Q: An aspartate in a loop of the target, the putative HNH nuclease YajD from Bacillus, sits against two consecutive arginines of a nanobody.

The target sequence is MENEQLIQLIKEDKLMKFYKSKEWRALRLKAIERAKHECEHCKQEGKVTTRDTLDKRGRKTKMDVNHIKPVKTHPHLALDLDNLEYLCVRCHNIADGKDKMISSSKPKFFSEERW

The starting nanobody is AVQLQASGGGFVQPGGSLRLSCAASGFPIRRSLTGWFRQAPGKEREFVSAISLILGETYYADSVKGRFTISRDNSKNTVYLQMNSLRAEDTATYYCARWIGSPRHPGDFSKSDLVWGQGTQVTVSS

Predicted structure:
């Protein structure tokens, strides 16, 4: 998918077409294989978390490949493997929550109840 | 194992320059938020500079803006701090650190929100 085609999909609010594309699906699999099917942020903390790891309710952990720089703001990085990371939902939420604090010249973390 | 090793400290006269290096292993710096902190004797550790994921957006404490430049070399997995126009108040132990959870931008944080490397001493004195 060319960059201009992706920009048009963003304007039309049709990013689902990008996420269903063969190019994205192939790259997503490469990101998962690079991560060896483990959450990359958990691994950096010395933990092993996979889609088979049970959460505190005994349910399997949701995992997904996430864009570090969002597709909507950085379409030129949408298919850059280095702009992808494989994360559990907990680590993804932590990473996303901190982006919401950026508008301040004095950035803030959310409360001490981070997870 | 995740490790950060800072080097390049030393003794320098006021107005002089030093370049610190922070070699990282166990994680790719391009996909991580990394930075520099410093601690003078009897003071709390304070933020100096950070460089963000992917495009390398840079952040600086007001006290160092225009004098210090953070950069990185992704091929060497290394972050640098070029310190120019050094002053006596820059005397401190300098630490490189990685933010836990690799947030997209630096924010308010506690010491436990970071993984710390060993410090390197910078002494600015006549």
């Amino acid at each position: 998918m060319e960059n201009e085609q992706l920009i048009q999909l963003i304007k039309e609010d049709k990013l689902m077409k990008f996420y269903k594309s063969k190019e994205w699906r192939a790259l997503r699999l490469k990101a998962i294989e690079r991560a060896k099917h483990e959450c990359e942020h958990c691994k950096q903390e010395g933990k092993v978390t996979t889609r088979d790891t049970l959460d505190k309710r005994g349910r399997k952990t949701k995992m997904d490949v996430n864009h570090i720089k969002p597709v909507k703001t950085h379409p030129h990085l949408a298919l850059d493997l280095d702009n992808l990371e494989y994360l559990c939902v907990r680590c993804h939420n932590i990473a996303d929550g901190k982006d919401k604090m950026i508008s301040s010249s004095k950035p803030k973390f959310f409360s001490e109840e981070r997870w | 194992a995740v490790q950060l090793q800072a080097s390049g400290g030393g003794f320098v006269q006021p107005g002089g320059s030093l370049r610190l290096s922070c070699a990282a292993s166990g994680f790719p710096i391009r996909r991580s938020l990394t930075g520099w902190f410093r601690q003078a004797p009897g003071k709390e550790r304070e933020f100096v500079s950070a460089i963000s994921l992917i495009l390398g957006e840079t952040y600086y404490a007001d006290s160092v803006k225009g004098r210090f430049t953070i950069s990185r070399d992704n091929s060497k997995n290394t972050v640098y701090l070029q310190m120019n126009s050094l002053r006596a108040e820059d005397t401190a132990t300098y630490y490189c650190a990685r933010w836990i959870g690799s947030p997209r931008h630096p924010g308010d944080f506690s010491k436990s929100d970071l993984v710390w490397g060993q410090g390197t001493q910078v002494t600015v004195s006549s």

How do they meet?

A: All structures and outcomes here are computed predictions, with no binding measurements behind them. Numbering runs sequentially along each chain, not by an antibody scheme. That aspartate is target D82, which joins D80 and E40 in offering negative charge to the binder's CDR1 loop. CDR2 rests on target I68, K69 and L77, while CDR3 reaches helical residues including target H41, E45, K98 and D99.

Q: How does L55R affect the binder's recognition of the target?

A: Predicted recognition suffers. Binder L55, in CDR2, rests against target L77, and the mutant cannot be placed with confidence. A charged side chain probably suits that hydrophobic contact less well. The starting design remains the current lead.

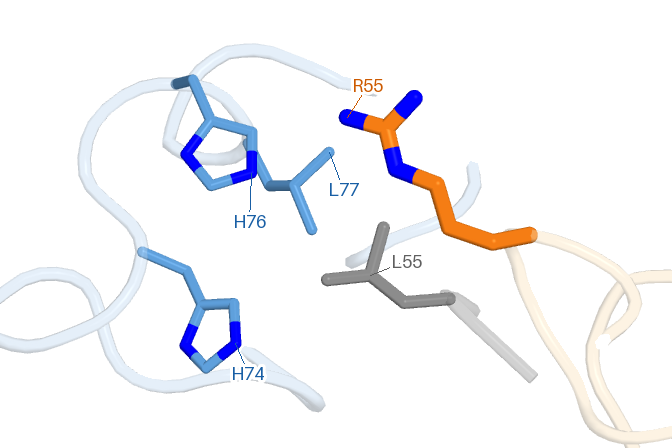
L55R is shown with target H74, H76 and L77, with the old side chain gray, the new one orange and target residues blue. Throughout, dashed lines are the polar contacts of just the one model drawn; only those that persist from model to model count as bonds in the text.

Q: Does the R31S mutant gain or lose affinity?

A: It is predicted to lose affinity and is set aside. Binder R31, in CDR1, forms a salt bridge with target E40 and lies against I68 and D82, though close to the like-charged R34. No reliable pose emerges with serine, suggesting that arginine's reach and charge outweigh any repulsion.

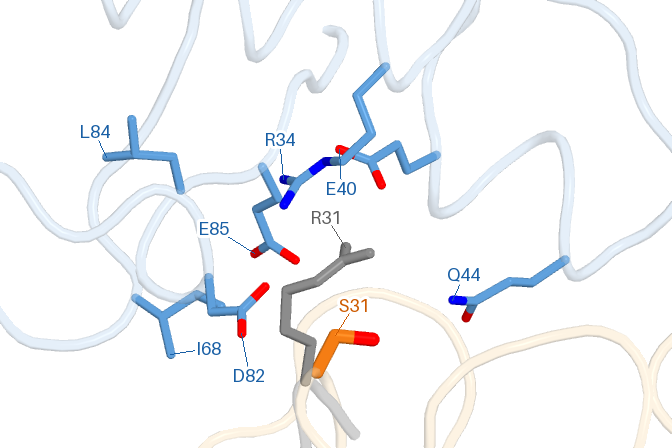
R31S is laid onto the earlier pose, near target R34, E40, I68 and D82.

Q: What's the binding outcome of R30G?

A: A large predicted improvement, making this mutant the current lead. Binder R30 forms salt bridges with target D80 and D82, whereas glycine has no lasting contact. The pose shifts, and binder R31 gains hydrogen bonds to target Q44 and the backbone of D82 and L84, while giving up its packing against I68 and D82. Binder R98 also loses its hydrogen bond to target Q44. The benefit may come from letting CDR1 settle differently.

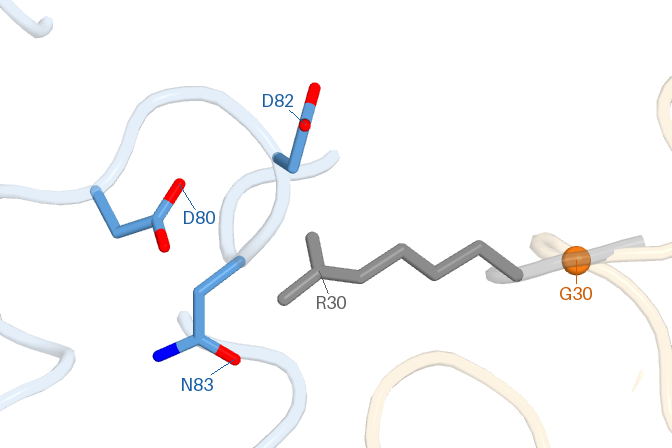
R30G is shown with target D80, D82 and N83.

Q: What does H105L do to recognition?

A: Modelled recognition suffers greatly, so histidine stays. Binder H105, in CDR3, touches target D99 and I102 in the starting design but has no steady partner in the current lead. The mutant's placement is uncertain, and the contacts don't explain why.

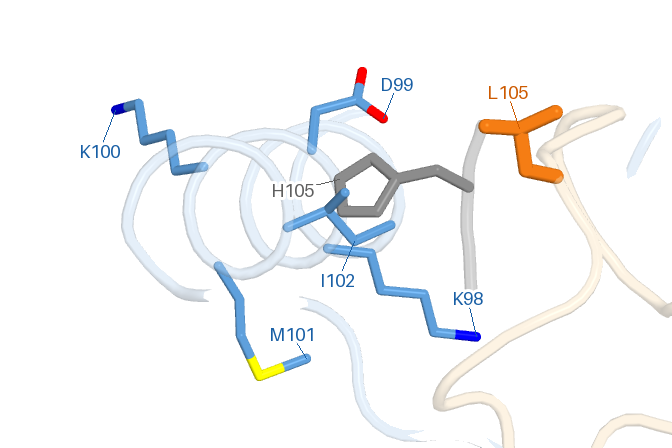
H105L is shown with target K98, D99 and I102.

Q: Tell me whether combining I100R, H105K and D113Y gains or loses affinity.

A: It loses a great deal of predicted affinity, and none of the changes is kept. Of these CDR3 residues, only I100 has a consistent contact, against target E45. Arginine might seem a natural partner for that glutamate, but no dependable complex emerges, and the loss cannot be assigned to one change.

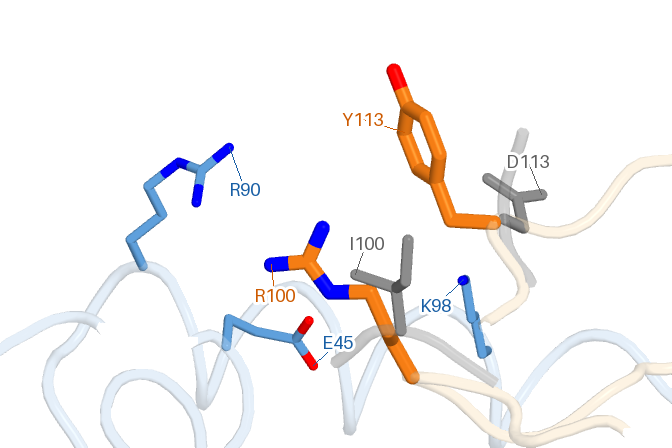
I100R and D113Y are laid onto the earlier pose, near target E45, R90 and K98.

Q: What happens to binding with P106L?

A: A large computed reduction, so proline stays. Binder P106 makes no stable contact with the target, yet leucine leaves the pose unresolved. Proline restricts the backbone and may help shape CDR3.

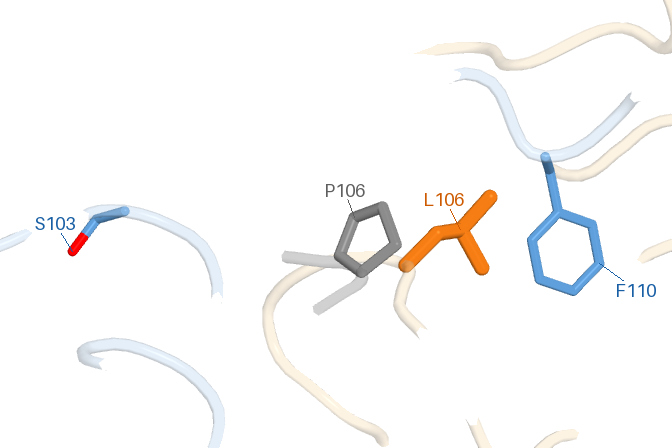
P106L is shown with target S103 and F110.

Q: Could you help me understand the effect of G107M on recognition?

A: Recognition is expected to suffer badly, and the change is dropped. Binder G107 also lacks a regular target partner, and the mutant has no trustworthy placement. Perhaps this stretch of CDR3 needs glycine's small size or backbone freedom.

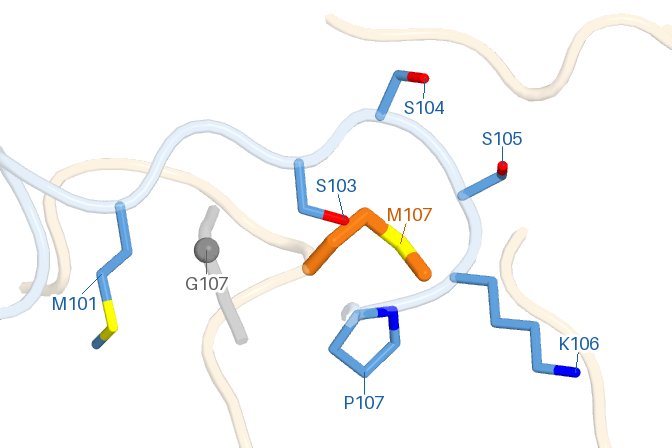
G107M is laid onto the earlier pose, near target M101, S103 and P107.

Q: Does affinity rise or fall with I100Y, G101M and D113E?

A: Predicted affinity falls steeply, so the current lead stands. Binder I100 leans on target E45, the G101 backbone hydrogen-bonds to target H41, and binder D113 has no steady contact. The mutant finds no convincing pose. Added bulk could crowd the target helix, though the individual effects are not separated.

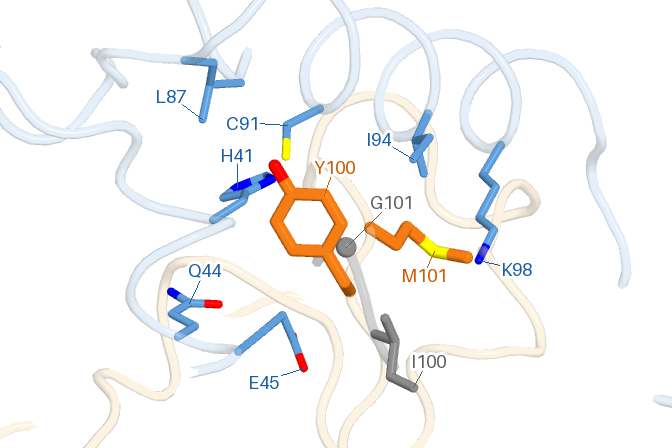
I100Y and G101M are laid onto the earlier pose, near target H41, Q44 and E45.

Q: What's the binding outcome of P28K, G30R and P103Y together?

A: A large predicted improvement, and this becomes the current lead. In CDR1, where proline and glycine have no firm contacts, K28 forms a salt bridge with target D82, and the restored R30 pairs with target D80 and D82. In CDR3, P103 only grazes target A95, whereas Y103 lies against target K98.

The pose shifts too. Binder R31 gains packing against target D82, framework F47 meets target F109, and the backbone hydrogen bond to target Q44 passes from binder R31 to G101. Binder L55 leaves target L77, and binder R98 loses a salt bridge with target E45. No single change can take the credit. Since both removing and restoring R30 accompany gains, its value may depend on its surroundings.

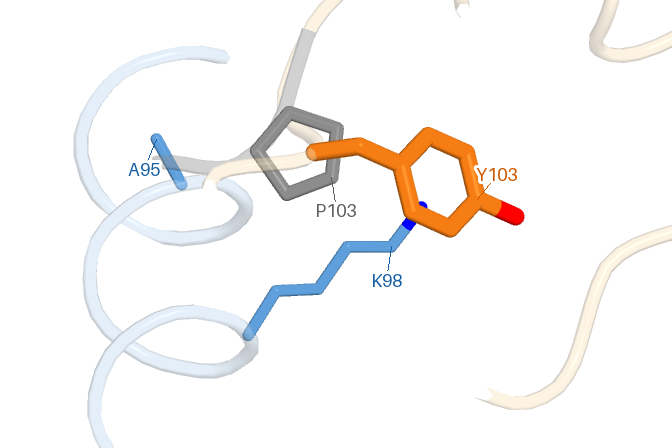
P103Y is shown with target A95 and K98.

Q: How does recognition respond to S102K?

A: Predicted recognition improves, and this mutant becomes the current lead. Binder S102 touches target I94 and A95 and hydrogen-bonds to K98. Lysine gives up that bond and lies along target I94 and K98, while binder F47 gains contact with target F110, and binder I100 with target E45. Lysine's long hydrocarbon stem plausibly covers this helix well, despite the positive charge nearby.

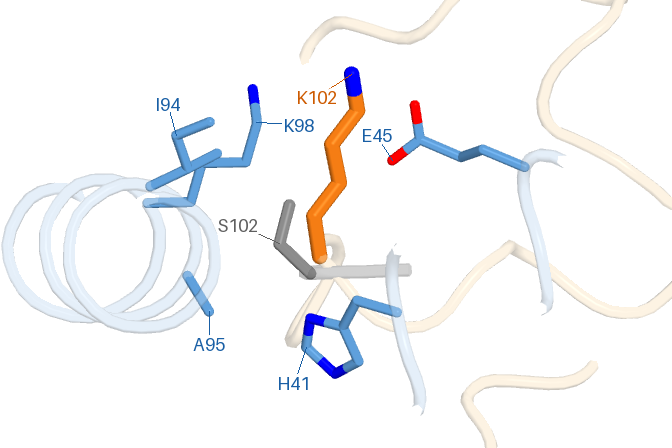
S102K is shown with target I94, A95 and K98.

Q: Does a mutant with Y59K, Y103P and S110M gain or lose affinity?

A: It loses heavily in modelled affinity and is not carried forward. In the current lead, binder Y103 rests on target K98, while Y59 in CDR2 and S110 in CDR3 just brush target P107 and R114, respectively. In the shifted pose, binder K59, L33, S52 and E57 gather against target W115, which also shares a backbone hydrogen bond with binder P103. Binder M110 has no settled partner, and binder F47, I54 and I100 lose target F110, N83 and E45, respectively. The new contacts apparently fail to compensate.

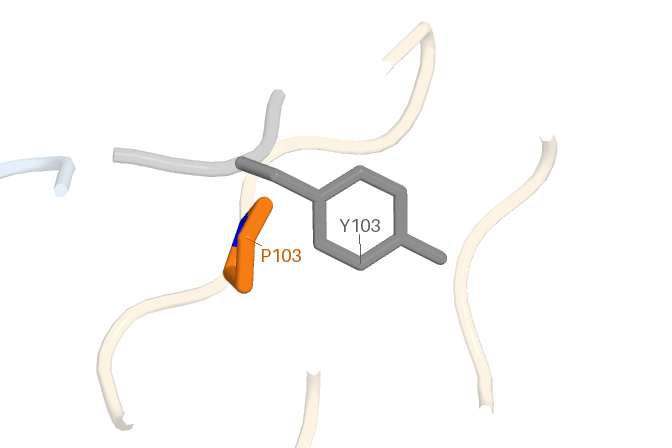
Y103P is shown with the old binder laid onto the new pose and no target residue close enough to draw.

Q: What does R104I mean for binding?

A: A large predicted reduction, so arginine stays. Binder R104, in CDR3, lies against target I68 and D99 and forms a salt bridge with E85. With isoleucine, the complex is poorly defined. A short, uncharged branch probably cannot replace a side chain that both packs and pairs charges.

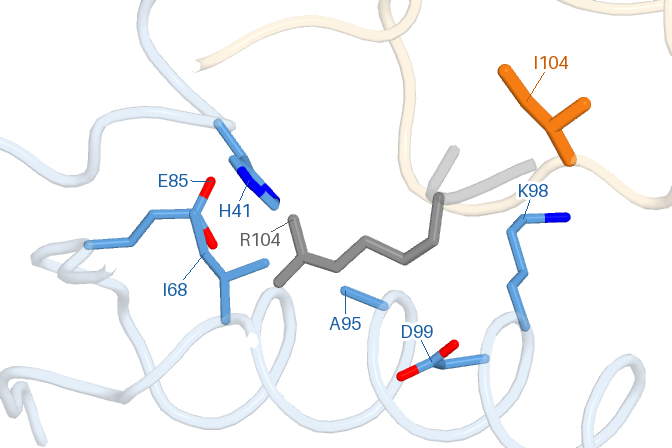
R104I is laid onto the earlier pose, near target I68, E85 and D99.

Q: How well is the target recognised after R31G?

A: Far less well in the prediction, and the change is rejected. Binder R31 bridges to target E40, rests on D82 and hydrogen-bonds to the backbone of D82 and L84. Glycine has no side chain for those tasks, and no clear pose results. This agrees with R31S.

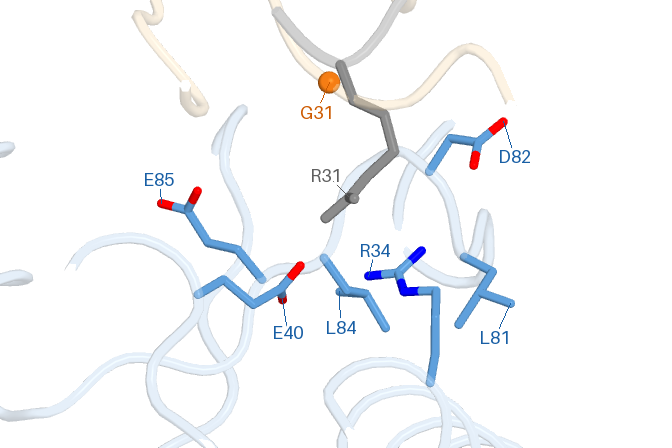
R31G is shown with target R34, E40, D82 and L84.

Q: Is affinity gained or lost with the binder change F109E?

A: Much predicted affinity is lost, so phenylalanine stays. Binder F109, in CDR3, only skims target R114, and glutamate holds no contact. The pose moves, separating binder L55 from target H74 and binder R104 from target I68 and D99. The ring may support the loop's arrangement, since its own contact seems too slight to explain the loss.

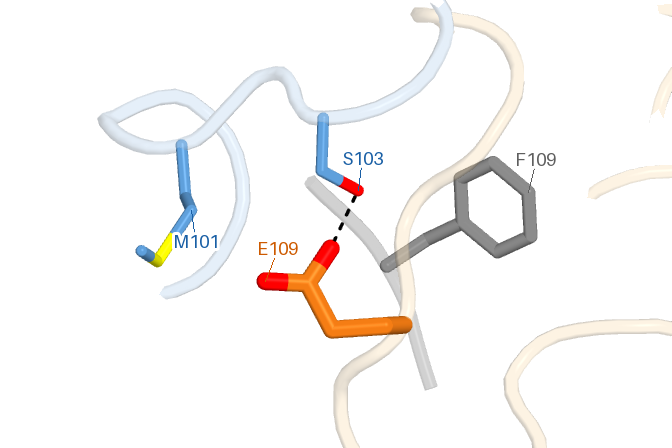
F109E is shown near target M101 and S103, with the old binder laid onto the new pose.

Q: What's the binding outcome of R31S, Y103I and D108I?

A: A large computed reduction, leaving the current lead in place. The mutant replaces binder R31, with its polar network, Y103, which meets target K98, and D108, which lightly touches target R114. It cannot be positioned reliably. R31S is unfavorable alone in the starting design, but the other changes may contribute.

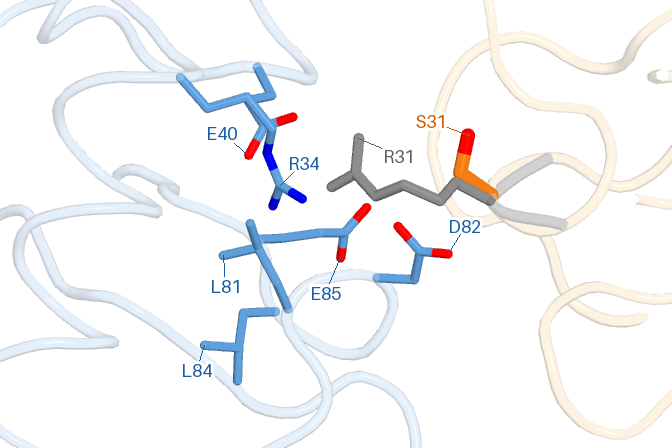
R31S is laid onto the earlier pose, near target E40, D82 and L84.

Q: What effect do R30G, R98L and Y103E have on recognition?

A: Predicted recognition suffers severely, and none is kept. Binder R30 pairs with target D80 and D82, binder R98 scarcely reaches target Q44, and binder Y103 contacts target K98. The mutant's pose is uncertain. The earlier benefit of R30G does not ensure a gain in a different background with other changes alongside.

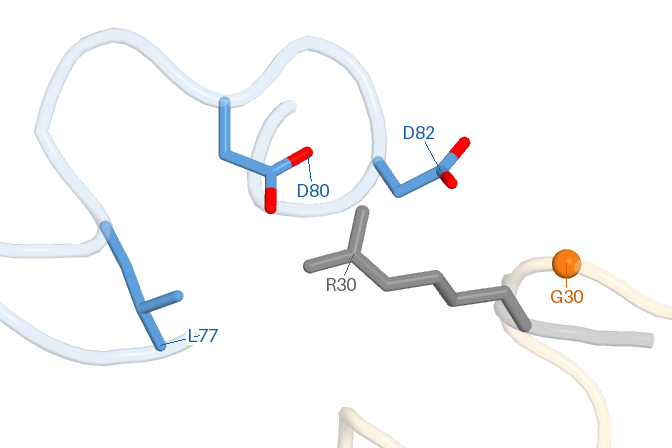
R30G is shown with target L77, D80 and D82.

Q: Does Y103G alone gain or lose affinity?

A: It is predicted to lose a great deal, so tyrosine stays. The ring's contact with target K98 gives way to a backbone hydrogen bond with target H41. As the pose shifts, binder L55 meets target L77 and D82, and binder E57 pairs with target K69. However, binder K28 and R30 lose their salt bridges to target D82 and D80, respectively, and binder R31 stops packing against D82. Tyrosine therefore seems to help hold the pose that CDR1 relies on.

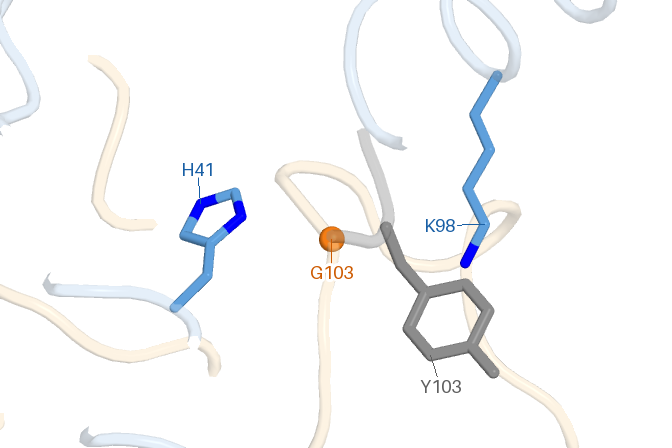
Y103G is shown with target H41 and K98.

Q: Which design comes out best overall?

A: The one carrying P28K, S102K and P103Y, with R30 as in the starting sequence. It is predicted to bind far better than the start, with a confidently modelled interface.

Its sequence is AVQLQASGGGFVQPGGSLRLSCAASGFKIRRSLTGWFRQAPGKEREFVSAISLILGETYYADSVKGRFTISRDNSKNTVYLQMNSLRAEDTATYYCARWIGKYRHPGDFSKSDLVWGQGTQVTVSS

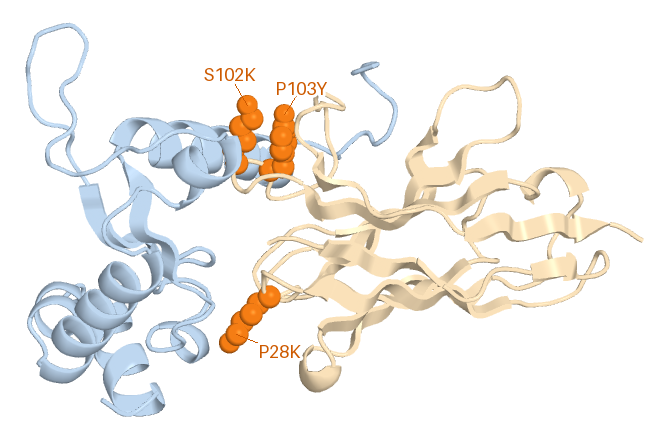
The whole final complex is shown with the target pale blue, the binder pale orange and side chains that differ from the start as orange spheres.

Q: What does this target want from a binder?

A: The predictions favor long, positive side chains facing its acidic residues, most clearly binder R31 at target E40 and binder R104 at target E85. Binder K28 and R30 complement the patch at target D80 and D82, though K28 is never assessed alone and R30 is not always helpful. Along the helix bearing target I94 and K98, the favored binder residues are a long lysine at 102 and an aromatic tyrosine at 103. Hydrophobic binder L53, I54 and L55 cover target I68, K69 and H74, while framework F37, R45 and F47 meet the target's tail at F110 and W115.

The predictions argue against shortening binder R31 or R104, removing the ring at 103, or placing arginine at 55 or glutamate at 109. They also favor keeping binder H105, P106 and G107, which may shape CDR3 even where they make little contact with the target.